# Nanobody changes against a Streptomyces RlpA-like protein

The target is an RlpA-like double-psi beta-barrel domain-containing protein from an unclassified Streptomyces, possibly one domain of it: MHHGKATFYTDAGTGACGKPLDAATQRIVAVAQKWWTTANPNRDPLCHTKVRVTYRGRSITVPVRDKCWGCAPNAIDLGAPAFAKLGNPAQGVLKGVKWKFVR

Starting nanobody: QVQLQESGGGLVQPGGSLRLSCTASESISSLGNVGWYRQISGKERELVARIYIALSILDYSDSVKGRFTITRDNTKNTVYLQMNSLKRGDTAVYYCNARFRVDGSYYFIWGQGTQVTVSS

Co-folded model of the target and the binder:
């Protein structure tokens, strides 16, 4: 169980798992580079992994699809629709989220 | 590697206005979140304003809401911060920040900063 912040992003392009993504329309998550174990992230076990995020009693589970080089280890960056399930987008940052990797 | 270049800082009297510009060296269309942060002397860097380009969502800190406006010019790869009704407490180094996608991942990019000084 990790404790950190959740933000959201809206980027589109080729994700860490080698497929197109669109963070503005998809329930996905980017996790810090620390968690990735391969130089070519397309083949990383994280690409078959999800994250369960809990904020103030609300929970979602979203697939890991992206890699963030500048994120703190316990920070997560959610696709906008995923963030919206946990809090108001106008907040921009959810402090005190709990999260863990799940199958 | 993409760079962010800030401009438009300077000296201004209280009540005055400045417009800051943040220009990307490459296409800004792949940047999802572009934001302005500031560092007031002796304090940690804080969010001022942020634009979520794909969704046209704007986020402002309470201290600048109603006085600052963030906008974008897609054709110039530039994000602007219009600062009106400036106060001495707005004196800070202002930084532009964005996400830049390369090779299936992204980095946070910071500009060099531009000084805004509000003084009579």
């Amino acid at each position: 169980m990790h404790h950190g912040k959740a933000t959201f992003y809206t980027d589109a392009g080729t994700g860490a798992c080698g497929k197109p993504l669109d963070a503005a329309t998809q329930r996905i998550v980017a996790v810090a580079q620390k968690w990735w174990t391969t130089a070519n992230p397309n083949r990383d076990p994280l690409c078959h992994t999800k994250v369960r995020v809990t904020y103030r009693g609300r929970s979602i589970t979203v697939p890991v699809r992206d890699k963030c080089w500048g994120c703190a280890p316990n920070a997560i960056d959610l696709g906008a629709p995923a963030f919206a399930k946990l809090g108001n987008p106008a907040q921009g940052v959810l402090k005190g989220v709990k999260w863990k990797f799940v199958r | 590697q993409v760079q962010l270049q800030e401009s438009g800082g300077g000296l201004v009297q209280p009540g005055g206005s400045l417009r800051l510009s943040c220009t990307a060296s490459e296409s800004i269309s792949s940047l999802g979140n572009v934001g302005w942060y500031r560092q007031i002397s002796g304090k940690e860097r804080e969010l001022v304003a942020r634009i979520y380009i794909a969704l046209s969502i704007l986020d402002y800190s309470d201290s600048v809401k109603g006085r600052f406006t963030i906008t974008r010019d897609n054709t110039k790869n530039t994000v602007y911060l219009q600062m009106n009704s400036l106060k001495r407490g707005d004196t800070a180094v202002y930084y532009c920040n964005a996400r830049f996608r390369v090779d299936g991942s992204y980095y946070f990019i910071w500009g060099q900063g531009t000084q805004v000084t509000v003084s009579s």

All structures and outcomes here are computed; nothing was made or measured. Numbering is sequential along each chain.

## The site

The binder's CDR3 lies against target Tyr9, the acidic Asp11, Asp66 and Asp77, and the stretch from Lys67 to Cys71. CDR1 and CDR2 meet the target around Phe8 and Thr10.

## Gly104Ala + Tyr107Phe

Binder Gly104 shares a backbone hydrogen bond with target Ala16, while Tyr107 packs against and hydrogen-bonds to target Trp69. This candidate underperforms the start in silico and yields no reliable pose. The added methyl or the missing hydroxyl could be responsible.

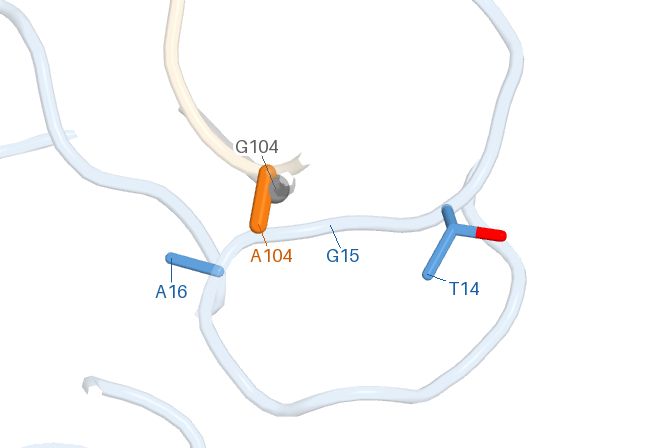
Gly104Ala near target Thr14, Gly15 and Ala16, with the old side chain gray, the new one orange and target residues blue. These views use one predicted model apiece and draw its polar contacts as dashes; a bond that most other predictions lack is treated as absent in the text.

## Leu31Ile + Tyr106Asn

Binder Leu31 has no steady contact. Tyr106 nestles among target Tyr9, Ala30, Asp66 and Cys68, hydrogen-bonds to Asp77, and pairs its backbone with Lys67 and Trp69. The changes are predicted to impair binding severely. No dependable pose emerges; asparagine may be too small for this pocket.

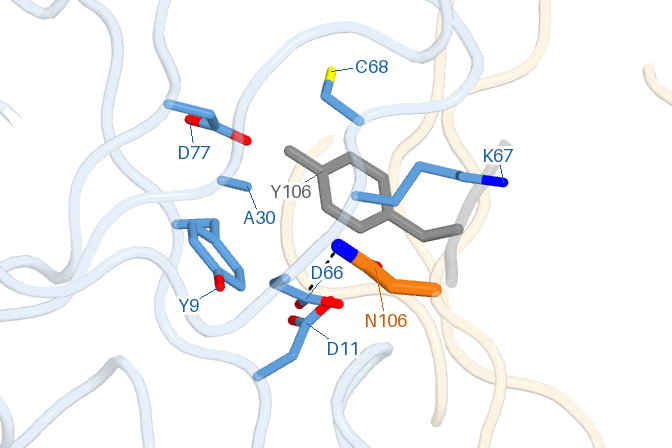
Tyr106Asn among target Tyr9, Ala30, Cys68 and Asp77.

## Asp59Gly + Val102Phe

Binder Asp59 in CDR2 grazes target Ala90, Gln91 and Gly92; Val102 in CDR3 has no consistent partner. The candidate outperforms the start in silico, and both changes carry forward. Gly59 only brushes target Ala90 and Phe102 finds no lasting contact, so the contacts leave the gain unexplained.

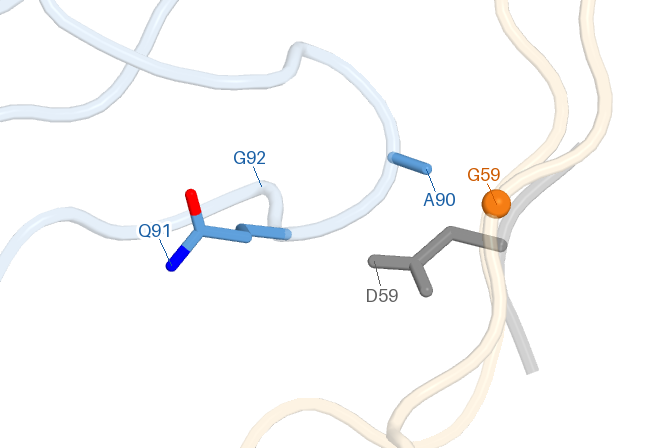
Asp59Gly beside target Ala90, Gln91 and Gly92.

## Gly32Asn + Leu55Met

Binder Gly32 in CDR1 now skims target Asp11, and Leu55 in CDR2 rests on target Thr10 and Ala24. The pair is expected to reduce affinity relative to the best design so far. Asn32 hydrogen-bonds to target Thr10 and Asp11, and Met55 meets target Thr10 and Ala80. The new bonds may not repay the cost of displacing water.

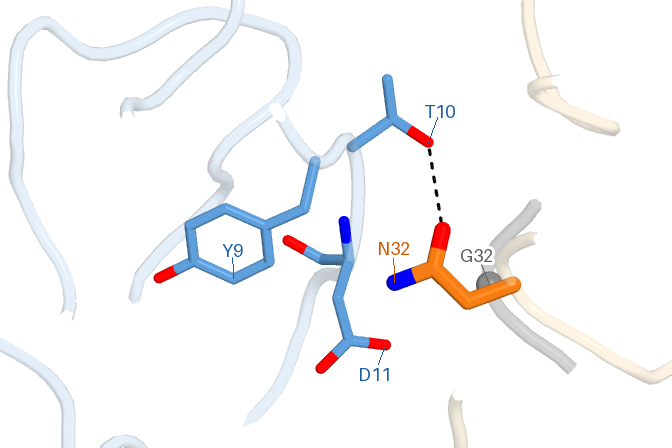
Gly32Asn beside target Tyr9, Thr10 and Asp11.

## Arg101Val + Phe108Met

Binder Arg101 forms a salt bridge with target Asp66, touches Gly13 and bonds to the Thr14 backbone. Phe108 covers target Cys68, Gly70 and Cys71. Replacing both is predicted to destabilize the complex greatly. The pose is uncertain, but valine cannot supply arginine's charge, and methionine lacks a flat ring.

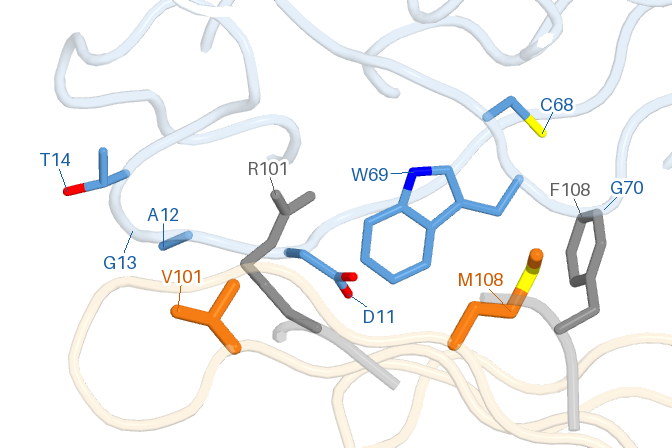
Arg101Val and Phe108Met with target Gly13, Thr14, Cys68 and Gly70.

## Asn33Pro + Gly59Met

Binder Asn33 in CDR1 lightly touches target Phe8 and Asp11, as Gly59 does target Ala90. This candidate is superior by the score and becomes the best design so far. Pro33 packs against target Tyr9, Met59 grazes target Ala90 through Gly92, and binder Tyr52 gains a hydrogen bond to the target's Phe8 backbone. Proline may steady CDR1, though either change could contribute.

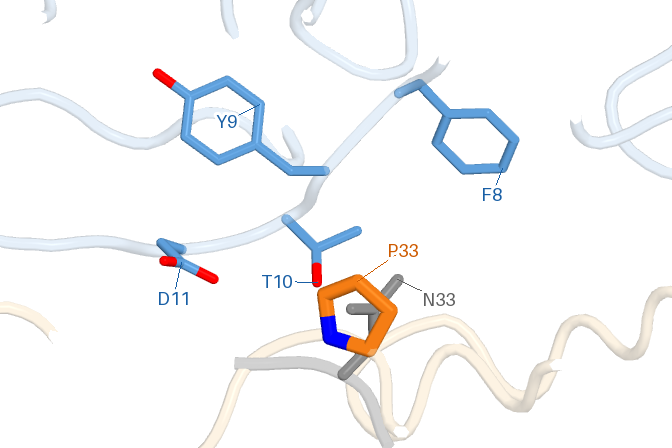
Asn33Pro near target Phe8, Tyr9 and Asp11.

## Gly32Leu + Tyr52Ala

Binder Gly32 sits loosely by target Thr10 and Asp11, while Tyr52 in CDR2 both packs against and bonds to target Phe8. In silico, the candidate underperforms by a wide margin. Leu32 merely brushes target Thr10. Ala52 still touches Phe8, but the hydrogen bond passes to binder Arg50, which may not compensate for the lost ring.

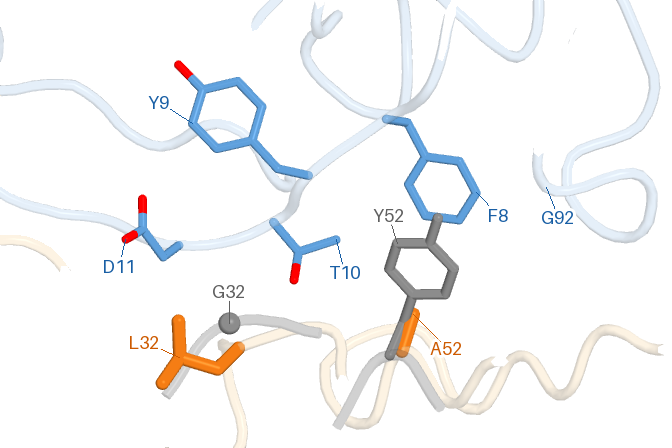
Tyr52Ala and Gly32Leu with target Phe8, Thr10 and Asp11.

## Ser105Gly

Binder Ser105 in CDR3 leans on target Lys67 and hydrogen-bonds to Trp69. Glycine is predicted to improve binding and is kept. It makes only glancing contacts, but its neighbours adjust: Gly104 switches its backbone bond from target Ala16 to Trp69, and Phe102 replaces Tyr107 against that tryptophan. Glycine's flexibility probably lets the loop settle more favorably.

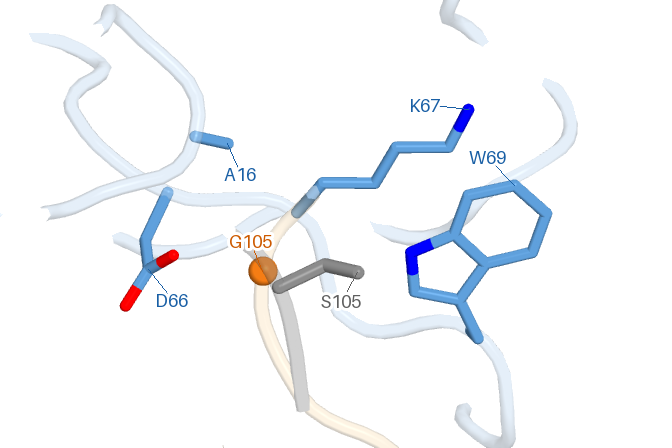
Ser105Gly among target Ala16, Asp66, Lys67 and Trp69.

## Tyr52Ser + Tyr106Arg

Binder Tyr52 holds target Phe8, and Tyr106 fills the pocket by target Asp77. A large loss of affinity is expected against the best design so far. The binder cannot be placed reliably; losing both aromatic rings plausibly outweighs any attraction between arginine and the nearby acids.

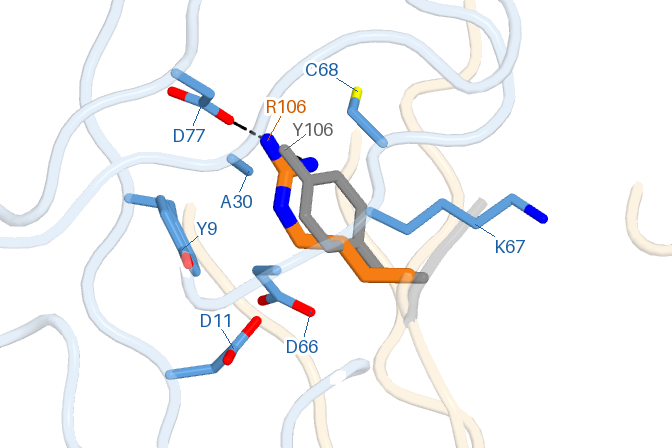
Tyr106Arg among target Tyr9, Asp66 and Asp77.

## Gly32Trp + Tyr52Phe

Binder Gly32 skirts target Thr10 and Asp11, and Tyr52 bonds to the target's Phe8 backbone. By the score, this candidate is far inferior. Trp32 lies on target Asp11 and Ala12, Phe52 trades target Phe8 for Thr10, and binder Pro33 leaves target Tyr9. The added bulk, the missing hydroxyl or both may shift the binder.

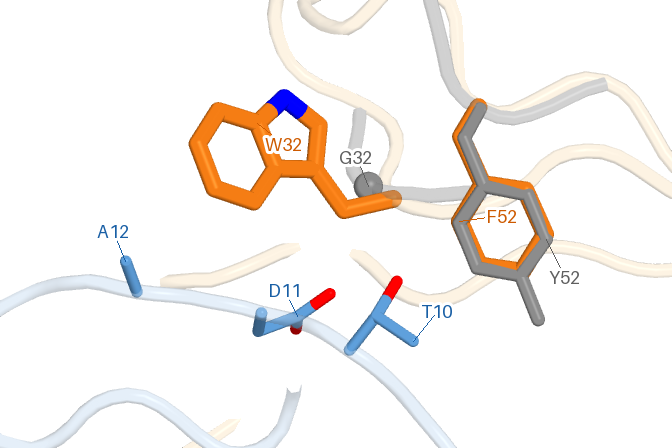
Tyr52Phe and Gly32Trp near target Thr10, Asp11 and Ala12, with the old binder laid onto the new pose.

## Gly105Ser + Phe108Trp

Binder Gly105 lies lightly against target Ala16, Asp66, Lys67 and Trp69; Phe108 caps target Cys68, Gly70 and Cys71. The changes are predicted to destabilize the complex strongly, and no trustworthy pose results. Serine presumably undoes the earlier gain, and tryptophan may be too large here.

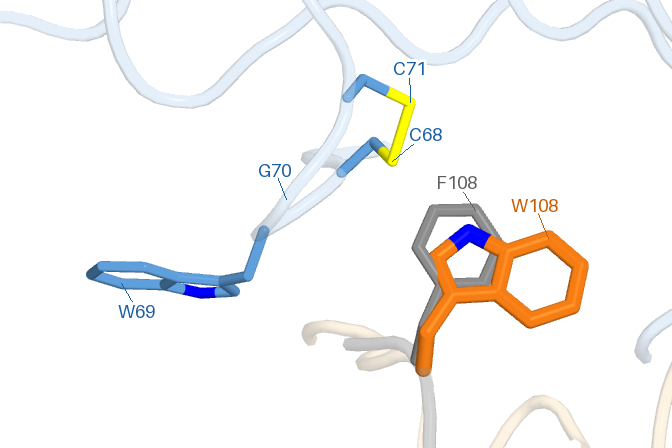
Phe108Trp beside target Cys68 through Cys71.

## Phe102Ser + Gly105Ser

Binder Phe102 packs against target Trp69, which Gly105 only grazes. This candidate falls far short of the best design so far in silico. Ser102 has no steady partner, while binder Gly104, Ser105 and Tyr107 resume their original contacts. The loop seems to revert, now also lacking the phenylalanine ring.

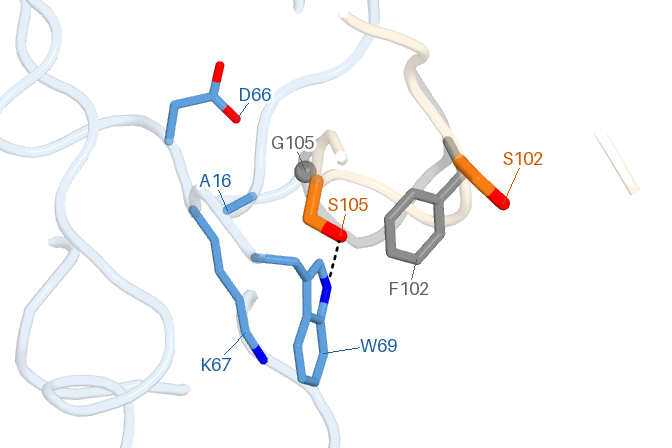
Gly105Ser and Phe102Ser with target Ala16, Lys67 and Trp69.

## Tyr52Trp + Tyr106Lys

Binder Tyr52 engages target Phe8, and Tyr106 spans the pocket from target Tyr9 to Cys68. Binding is predicted to be greatly impaired. Trp52 preserves the Phe8 contacts. Lys106 forms a salt bridge with target Asp77 but loses Ala30, Asp66 and Cys68, suggesting that charge cannot replace a filled pocket.

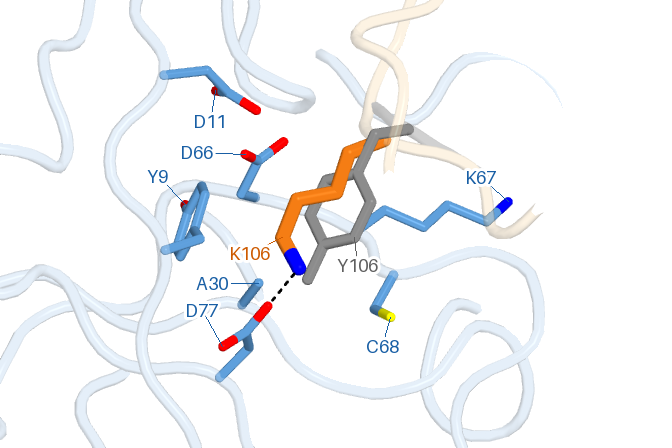
Tyr106Lys among target Tyr9, Ala30, Asp66 and Asp77.

## Arg99Tyr + Tyr106His

Binder Arg99 rests on target Tyr9 and Asp11 and forms a salt bridge with Asp77, which binder Tyr106 also bonds to. The pair is expected to reduce affinity sharply. Both new residues hydrogen-bond to Asp77, and His106 also to target Asp66. These bonds probably cannot offset the lost salt bridge and the lost packing against target Ala30.

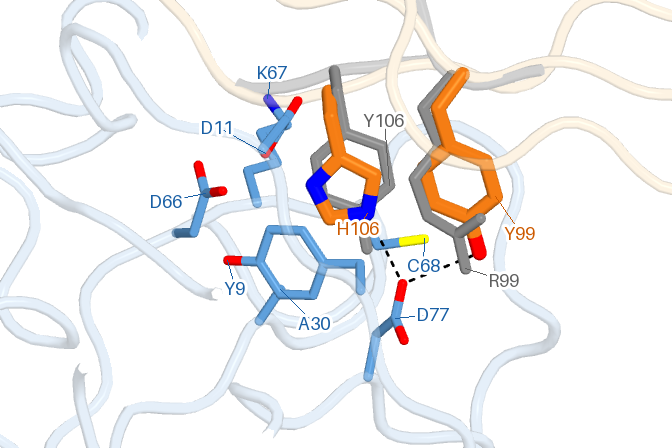
Tyr106His and Arg99Tyr with target Tyr9, Asp66 and Asp77.

## Pro33Tyr + Arg101Leu

Binder Pro33 sits on target Tyr9. Arg101 forms salt bridges with target Asp11 and Asp66 and contacts Gly13 and Thr14. The candidate is markedly inferior by the score. Tyr33 makes no lasting contact, and Leu101 only packs against target Asp11. Lost charge pairing is a likely cause, though losing proline may also matter.

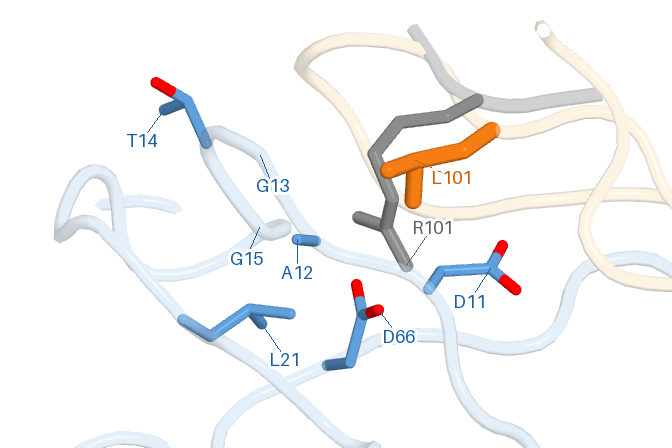
Arg101Leu near target Asp11, Gly13, Thr14 and Asp66.

## Tyr52Trp

Binder Tyr52, which packs against target Phe8 and bonds to its backbone, now changes alone. Predicted binding is about unchanged, so tyrosine stays. Trp52 retains both interactions and reaches target Thr10 and Gly92, while binder Met59 and Arg99 lose some packing. Its ring NH apparently substitutes for the hydroxyl, which points to Tyr106Lys as the main liability in the earlier pair.

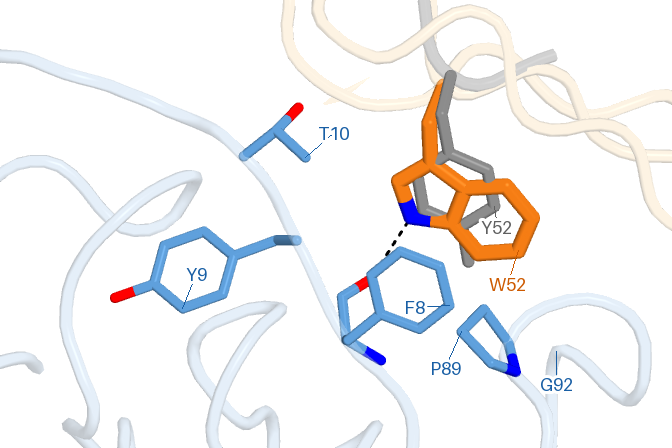
Tyr52Trp beside target Phe8, Thr10 and Gly92.

## The resulting design

The best design overall carries Asn33Pro + Asp59Met + Val102Phe + Ser105Gly. It far outperforms the start in silico, and its interface is predicted with confidence.

Final sequence: QVQLQESGGGLVQPGGSLRLSCTASESISSLGPVGWYRQISGKERELVARIYIALSILMYSDSVKGRFTITRDNTKNTVYLQMNSLKRGDTAVYYCNARFRFDGGYYFIWGQGTQVTVSS

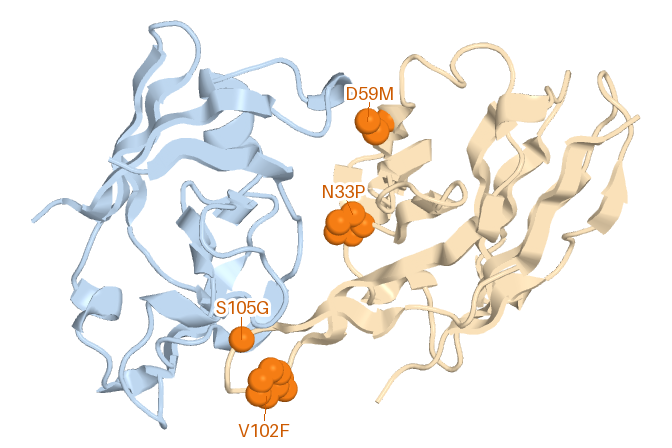
The final complex, with the target pale blue, the binder pale orange and side chains that differ from the start as orange spheres.

## What this target wants

The predictions favor a CDR3 that combines aromatic packing with positive charge. Binder Tyr106 fills the pocket by target Asp77, Arg99 and Arg101 pair with the target's aspartates, and Phe108 covers target Cys68, Gly70 and Cys71. Every candidate replacing one of these fares far worse, although each also carries a second change.

Glycine is favored at binder position 105, where it appears to let Phe102 reach target Trp69. Binder position 52 suits an aromatic hydrogen-bond donor, tyrosine or tryptophan, facing target Phe8. Pro33 and Met59, favored as a pair, add packing against target Tyr9 and Gln91.

The predictions argue against exchanging Tyr106 for smaller or charged residues, removing either arginine, or enlarging binder Gly32, though all of this evidence comes from paired changes. Extra contacts alone do not ensure better predicted binding.